# Designing a minibinder against an archaeal DUF371 protein

The target was a DUF371 domain-containing protein from Archaea, and the sequence used may be just one domain of it. The site consisted mostly of loops, with a few strand residues, and mixed charged groups with aromatic rings and exposed backbone.

Target sequence: MELTITIHGKGHPNIKSTHKTTLEITKDDYLTPKGDCIIGIKADKSMADFSEEIREKIRSSDKIIVELIIGNLKETIMGKGHKDLILNHPTDIVIRKSNFICPRTLMINSDKSAKDLNREIVERLKKGEDLIFKIII

Starting binder, a helical protein of 65 residues: NEKEEEEKFDEMMDDFTQKFEQSGNEKVFFKMSEEMRKFVKDNKKLRKKFEKRAKEMMERYKQSQ

In silico complex, binder last:
């Protein structure tokens, strides 16, 4: 059975989306130019809001799909869960191309990082448009 | 093995740097430094590497204030 978790966030003028190995959304309400992995702020949920059932589903998934939706544009990112994922960080959600696991990590072995996003999507995020971050497991 | 430990160190260090520099918050620096010190506790080479990079990071932060 497929489960979907939907998180709403916002763009910001300082979004660069240039980090080569990660992509992040955060509940934080600020972004400086140094946050080059962050593609959305003011997220309405964090991994602390996940139920334990959702966490176990993520950990056991060999394919996790994340859809980024900005108006009529959509980007699809694929990665994997892992049994050692912690999935409880209070503010940050990080997608990693590597297999590095820390409390901020949602999924590993991602096919895309912030650098890989369609630049049209990034330009709209830089204008402050709303973002939907949808996790499909 | 030693190569895998160094790779994990590099990624932890990158994560630390990004989080601290984005936050501009010294409390983040000290909290994440504690985590890094636990990781490198038994590895003198990585401990020295961490302390050098952490010092440089804080110096850059102070210059930007």

All structures and effects described here came from computer prediction, and none was confirmed by experiment.

The starting binder engaged the site through its first helix. At one end, its Lys8, Glu11, Met12 and Asp15 gathered around the target's Phe100. In the middle, its Asp15 formed salt bridges with the target's Arg96 and Arg104, and its Lys19 with the target's Asp28 and Asp92. At the other end, its Gln22 met the target loop around Thr32. A script chose the mutations, and each step was compared with the template, meaning the best design up to that point.

## Along the first helix

Step 1 changed the binder's glutamate 11 to lysine and glutamate 21 to methionine, and predicted binding was much weaker. Glu11 had hydrogen-bonded to the target's Ser98 and rested against Phe100, while Glu21 had touched the target's Lys34. The variant could not be placed reliably on the target, and this step alone could not separate the two mutations.

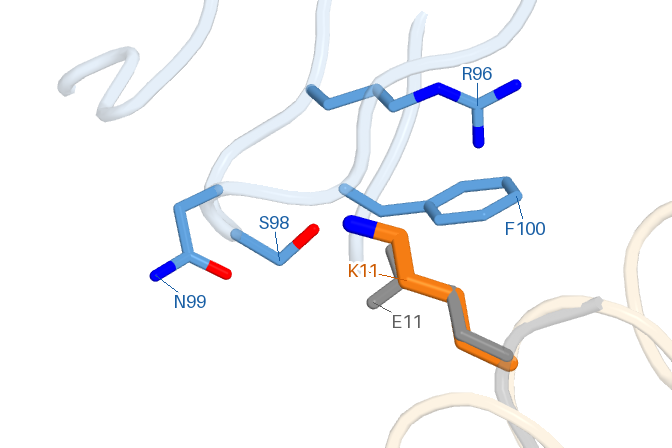
Glutamate 11 to lysine, laid onto the earlier pose near the target's Arg96, Ser98 and Phe100, with the old side chain gray, the new one orange and target residues blue. Here and below, any dashes link polar atoms that lie close in one sampled model; the text follows the consensus of the predictions, so the two can differ.

In step 2, glutamate 21 to threonine made computed binding go down. The short threonine only grazed the target's Thr32 and Lys34, whereas glutamate had lain against Lys34. The contacts did not establish whether that loss or something about threonine itself was responsible.

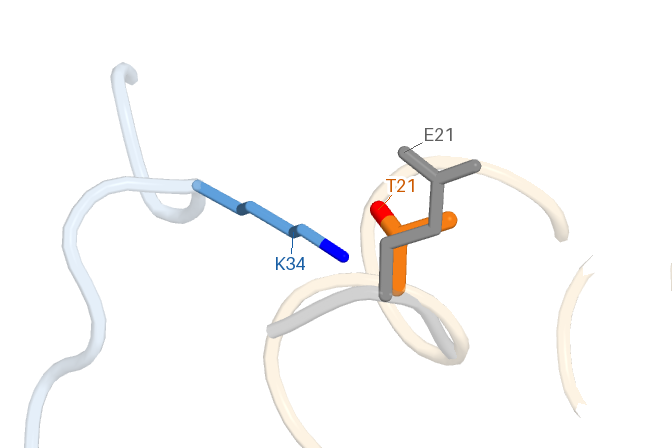
Glutamate 21 to threonine beside the target's Lys34.

Step 3 paired glutamate 11 to leucine with glutamine 18 to isoleucine, and the predicted effect was negative. Leu11 touched the target's Ser98 but could not hydrogen-bond through its side chain, and both it and the binder's Asp15 lost contact with Phe100. Gln18 had hydrogen-bonded to the target's His19 and leaned on His19 and Cys37; Ile18 kept only the packing with His19. Either mutation could have contributed.

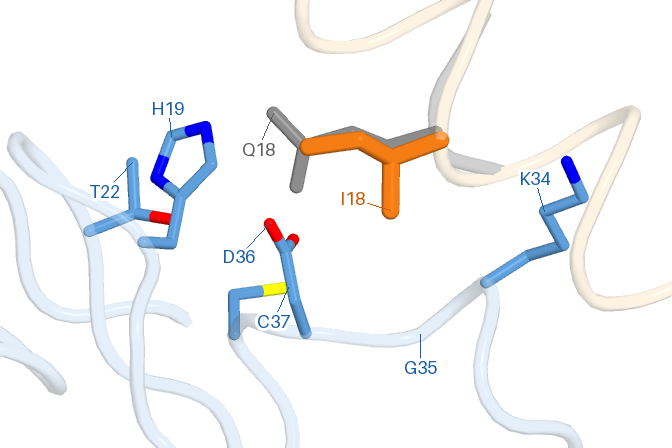
Glutamine 18 to isoleucine near the target's His19, Gly35 and Cys37.

Step 4 tested glutamate 11 to lysine alone, which was predicted to be severely damaging. Again no trustworthy pose emerged, so this mutation was sufficient to account for step 1. Besides giving up glutamate's bond to the target's Ser98, it would bring a positive charge near the target's Arg96, where repulsion was plausible.

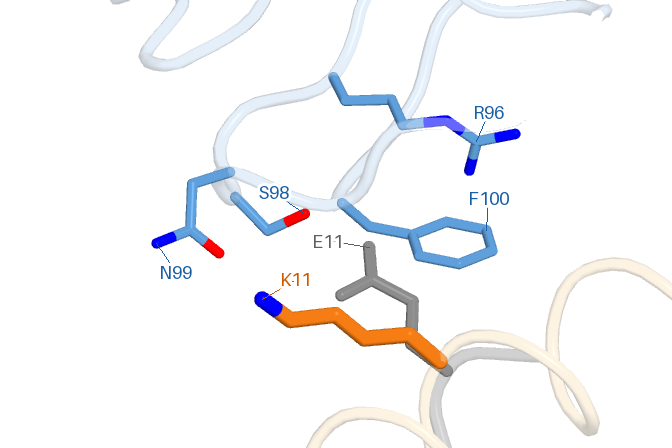
Glutamate 11 to lysine, overlaid on the earlier pose with the target's Arg96, Ser98, Asn99 and Phe100.

With glutamine 18 to histidine in step 5, predicted binding was weaker. The ring settled against the target's Gly35 and Cys37 and gave up both the hydrogen bond and the packing with the target's His19. Staying in touch with His19 therefore appeared to be part of this position's job.

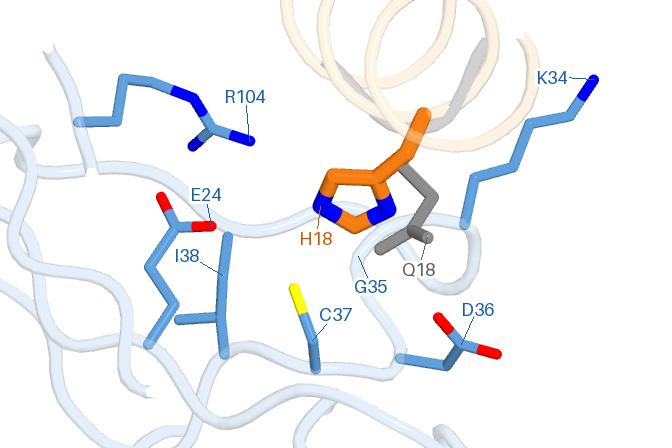
Glutamine 18 to histidine near the target's Gly35, Cys37 and Ile38.

Step 6, lysine 19 to arginine, was predicted to be harmful. Lysine had formed salt bridges with the target's Asp28 and Asp92. Arginine lost these and lay against the target's Arg104, a like charge. The charge was conserved, but the longer, broader side chain apparently could not deliver it to the acidic partners.

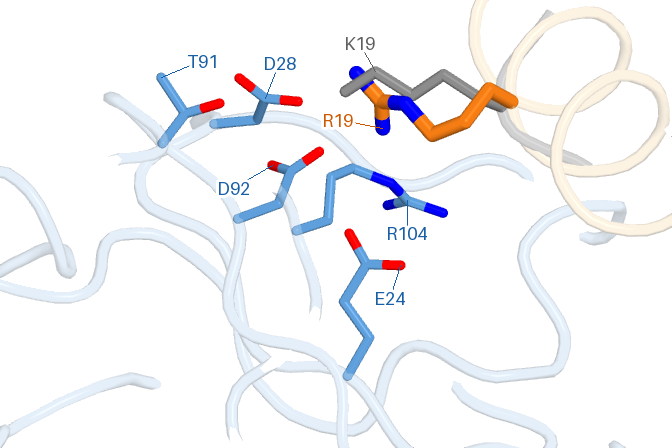
Lysine 19 to arginine among the target's Glu24, Asp28, Asp92 and Arg104.

Computed binding went down sharply in step 7, with methionine 12 to isoleucine. Both side chains touched the target's Phe100, but the binder's neighboring Glu11 lost its hydrogen bond to the target's Ser98. Isoleucine branches close to the backbone and is less adaptable than methionine, so it may have shifted how the helix sat, though the contacts only partly explained so large a drop.

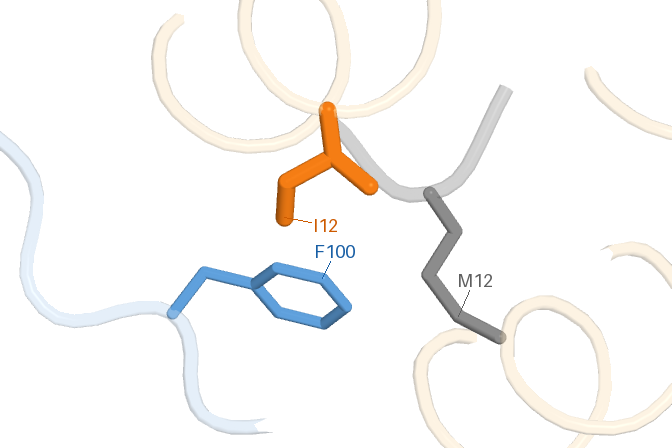
Methionine 12 to isoleucine next to the target's Phe100.

## The Thr32 loop and the Phe100 patch

Step 8 combined glutamate 11 to isoleucine with glutamine 22 to serine, and the pair was predicted to be tolerated, with little net change. Ile11 still met the target's Phe100 but lacked the Ser98 bond, and the binder's Asp15 left Phe100. Gln22 had reached the backbone of the target's Tyr30, Thr32 and Gly35, bonded to the Thr32 side chain, and nestled against Leu31, Gly35 and Ile38.

With serine there, the binder's own backbone at positions 21 and 22 bonded to Thr32. Its Ser23 also reached the target's Tyr30, and its Lys19 paired with the target's Glu24. A closer approach to this loop may have offset a loss at position 11.

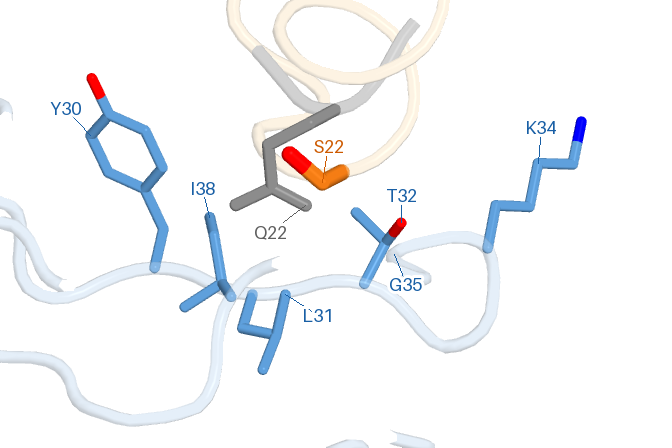
Glutamine 22 to serine beside the target's Tyr30, Leu31, Thr32 and Gly35.

In step 9, glutamine 18 to isoleucine came together with glutamine 22 to asparagine, and predicted binding was much stronger. Ile18 gave up the hydrogen bond to the target's His19 but lay against both His19 and Cys37. Asn22 bonded to the backbone and side chain of the target's Thr32 and rested on Lys34 and Gly35. The binder's Ser23 gained contact with the target's Tyr30, while its Asp15 left Phe100.

Asparagine offers the same amide as glutamine on a shorter arm, which may have let the helix sit closer while still bonding to the loop. Neither mutation was tested alone, so the credit belonged to the pair, and both entered the template.

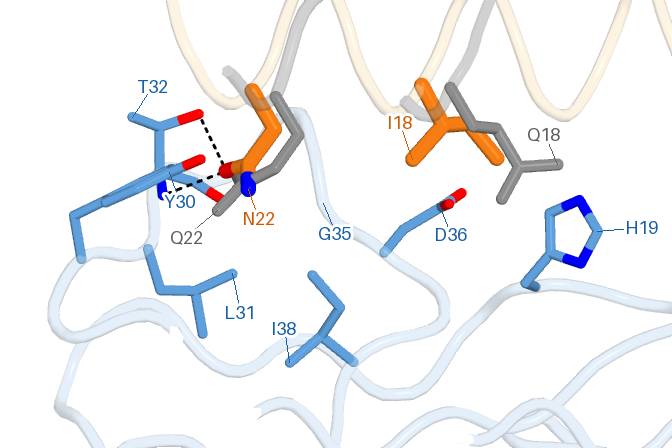
Glutamine 22 to asparagine and glutamine 18 to isoleucine, with the target's His19, Tyr30, Thr32 and Gly35.

Step 10, serine 23 to proline, had a strongly negative predicted effect. Proline kept the contact with the target's Tyr30 and added Thr32. The binder's Asn22 traded the target's Lys34 for Leu31, and its Lys19 reached the target's Glu24. These contacts did not explain the drop. Proline lacks a backbone NH and restricts the preceding residue, so it may have strained the end of the helix.

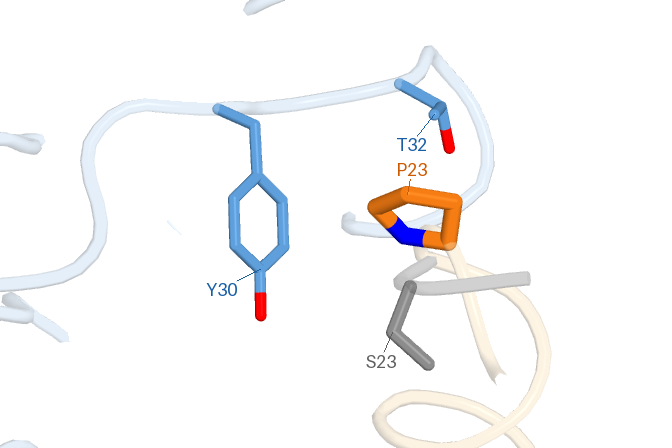
Serine 23 to proline against the target's Tyr30 and Thr32.

Glutamate 11 to alanine, in step 11, was predicted to be very harmful. Alanine still touched the target's Phe100 but could not bond to Ser98. Farther along, the binder's Asn22 moved from the target's Lys34 to Tyr30, and its Lys19 picked up Glu24. The result suggested that glutamate's polar tip or its length mattered, although the pair containing isoleucine in step 8 had managed without the Ser98 bond.

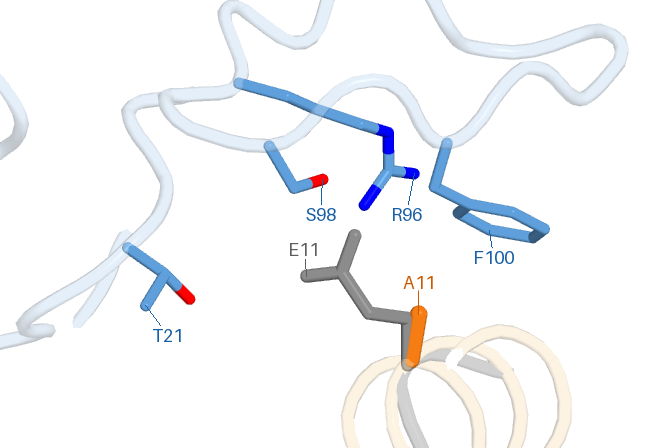
Glutamate 11 to alanine near the target's Arg96, Ser98 and Phe100.

Step 12 changed glutamate 21 to glycine, which was predicted to be harmless; the template stayed as it was. Glycine scarcely reached the target's Thr32 and Lys34. The binder's Asn22 also left Lys34, meeting Tyr30 and Leu31 instead, and its Lys19 gained the target's Glu24. The Lys34 contact thus seemed dispensable here. Threonine's cost in step 2 may have reflected its branched shape or the different template.

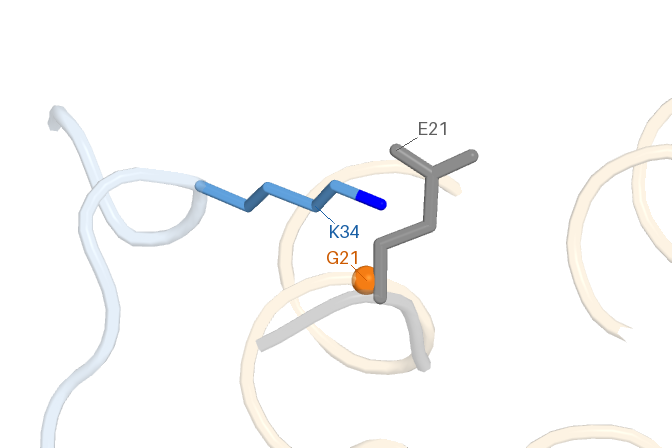
Glutamate 21 to glycine opposite the target's Lys34.

Step 13 introduced isoleucine 18 to histidine and asparagine 22 to tryptophan, and computed binding fell steeply. No dependable pose remained to show what replaced Ile18's contacts with the target's His19 and Cys37, or Asn22's bonds to Thr32. Histidine had already been unfavorable in step 5, and tryptophan was probably bulky for this loop, but their shares could not be separated.

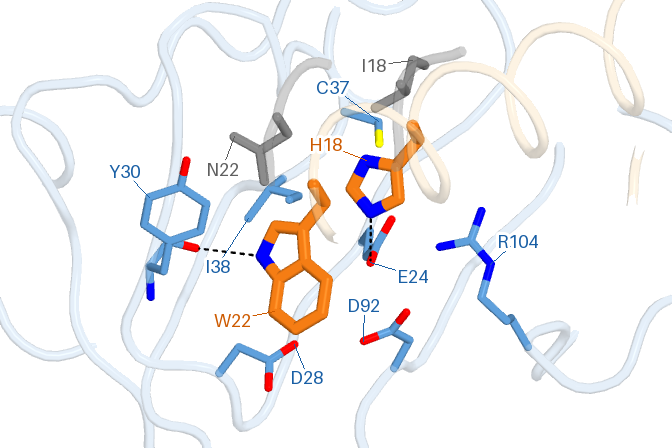
Asparagine 22 to tryptophan and isoleucine 18 to histidine, with the target's Tyr30, Cys37, Ile38 and Arg104.

## The second and third helices

Step 14, phenylalanine 39 to leucine in the binder's second helix, was predicted to be advantageous and was carried into the template. Phenylalanine had made no consistent target contact, whereas leucine rested against the target's Cys102. The binder's Glu35 also gained a hydrogen bond to the target's His89, and its Lys19 a salt bridge with Glu24. The smaller, still hydrophobic side chain may have let this helix settle onto the target. The Glu24 bridge was a less convincing explanation, having also appeared in variants that brought no gain.

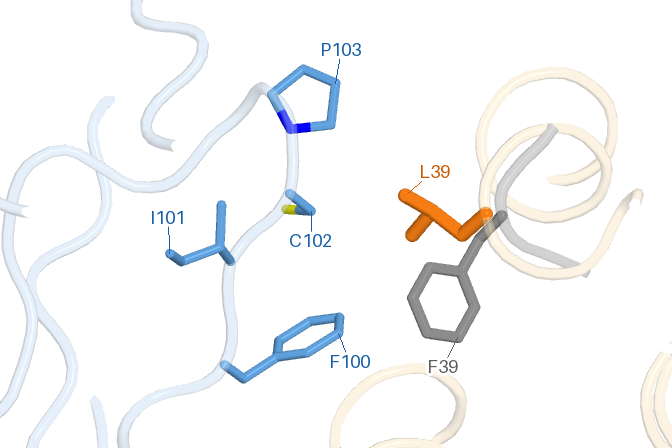
Phenylalanine 39 to leucine near the target's Phe100, Cys102 and Pro103, with the old binder laid onto the new pose.

In step 15, lysine 8 to arginine accompanied leucine 39 to phenylalanine, and predicted binding was weaker. Arg8 only brushed the target's Phe100, where lysine had made closer contact, and Phe39 again had no steady partner. The binder's Glu35 lost the target's His89 and its Lys19 lost Glu24 and Arg104, although its Ile18 touched Cys37. Undoing step 14 could have explained the decline, leaving arginine's own effect uncertain.

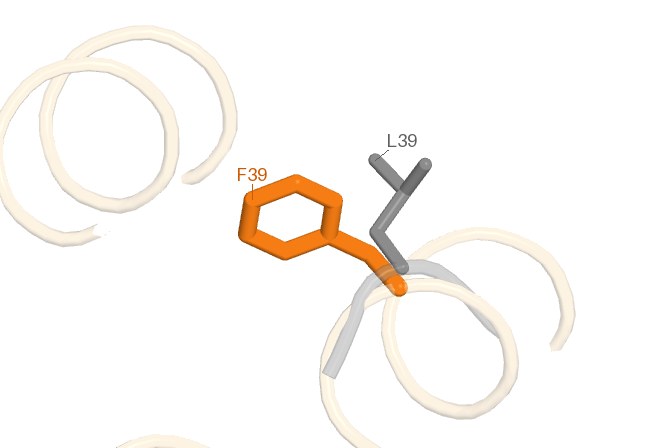
Leucine 39 to phenylalanine, with the old binder laid onto the new pose and no target residue near enough to draw.

Computed binding was essentially unchanged by methionine 57 to leucine in step 16, and the mutation was not kept. Neither residue at this third-helix position made regular contact with the target, consistent with a conservative swap away from the interface.

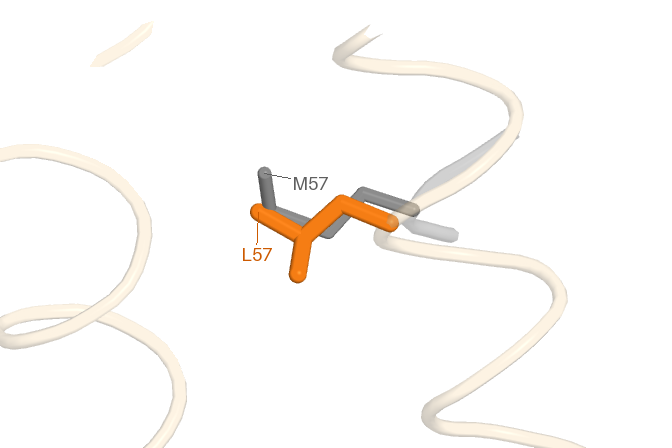
Methionine 57 to leucine, with no target residue close enough to be shown.

Step 17 joined glutamate 21 to valine with leucine 39 to threonine, and the pair was predicted to be highly damaging. Val21 still lay against the target's Lys34, but Thr39 lost Cys102 and only skimmed Pro103. The missing hydrophobic contact was one plausible cause. Both new residues also branch near the backbone, which helices tend to disfavor, and neither was tested alone.

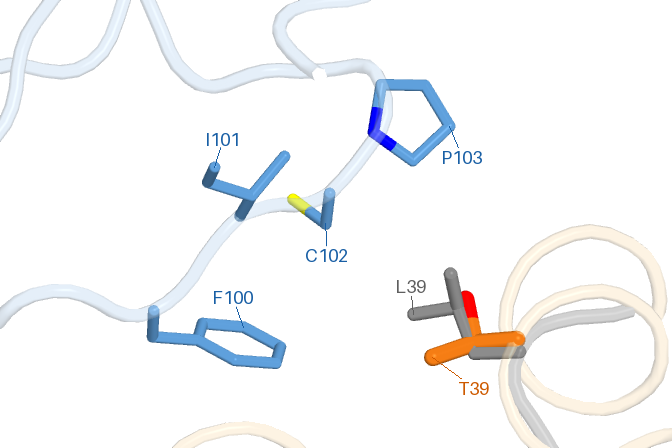
Leucine 39 to threonine near the target's Ile101, Cys102 and Pro103.

## The whole interface

The best design was the template from step 14, carrying glutamine 18 to isoleucine, glutamine 22 to asparagine and phenylalanine 39 to leucine. Its predicted binding was much stronger than the starting binder's, and its interface was modelled with confidence.

Final binder: NEKEEEEKFDEMMDDFTIKFENSGNEKVFFKMSEEMRKLVKDNKKLRKKFEKRAKEMMERYKQSQ

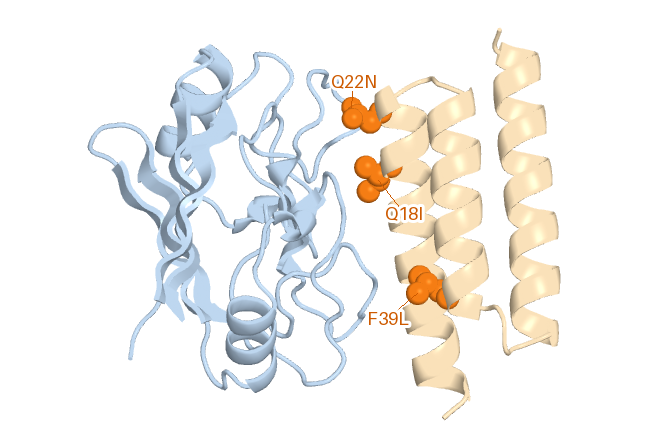
The final complex, with the target in pale blue, the binder in pale orange and the side chains that differ from the start as orange spheres.

Around the target's Phe100, the predictions favored flexible methionine at binder position 12 and glutamate at 11, which in the final model also paired with the target's Arg96 while bonding to Ser98. In the charged center they favored lysine at 19, facing the target's Glu24, Asp28 and Asp92. The binder's Asp14 and Asp15 bonded to the target's His19 and its arginines, respectively, but were never varied.

Toward the Thr32 loop, the predictions favored hydrophobic isoleucine at 18 against the target's His19, together with the short amide of asparagine at 22. On the second helix, they favored leucine at 39 against the target's Cys102. Position 21 tolerated glycine, and position 57 tolerated leucine.

The single changes predicted to weaken binding, and so the ones to avoid, were lysine or alanine at 11, isoleucine at 12, histidine at 18, arginine at 19, threonine at 21 and proline at 23. Phenylalanine at 39 was also less favored than leucine, while tryptophan at 22 and threonine at 39 were suspect only from paired mutations.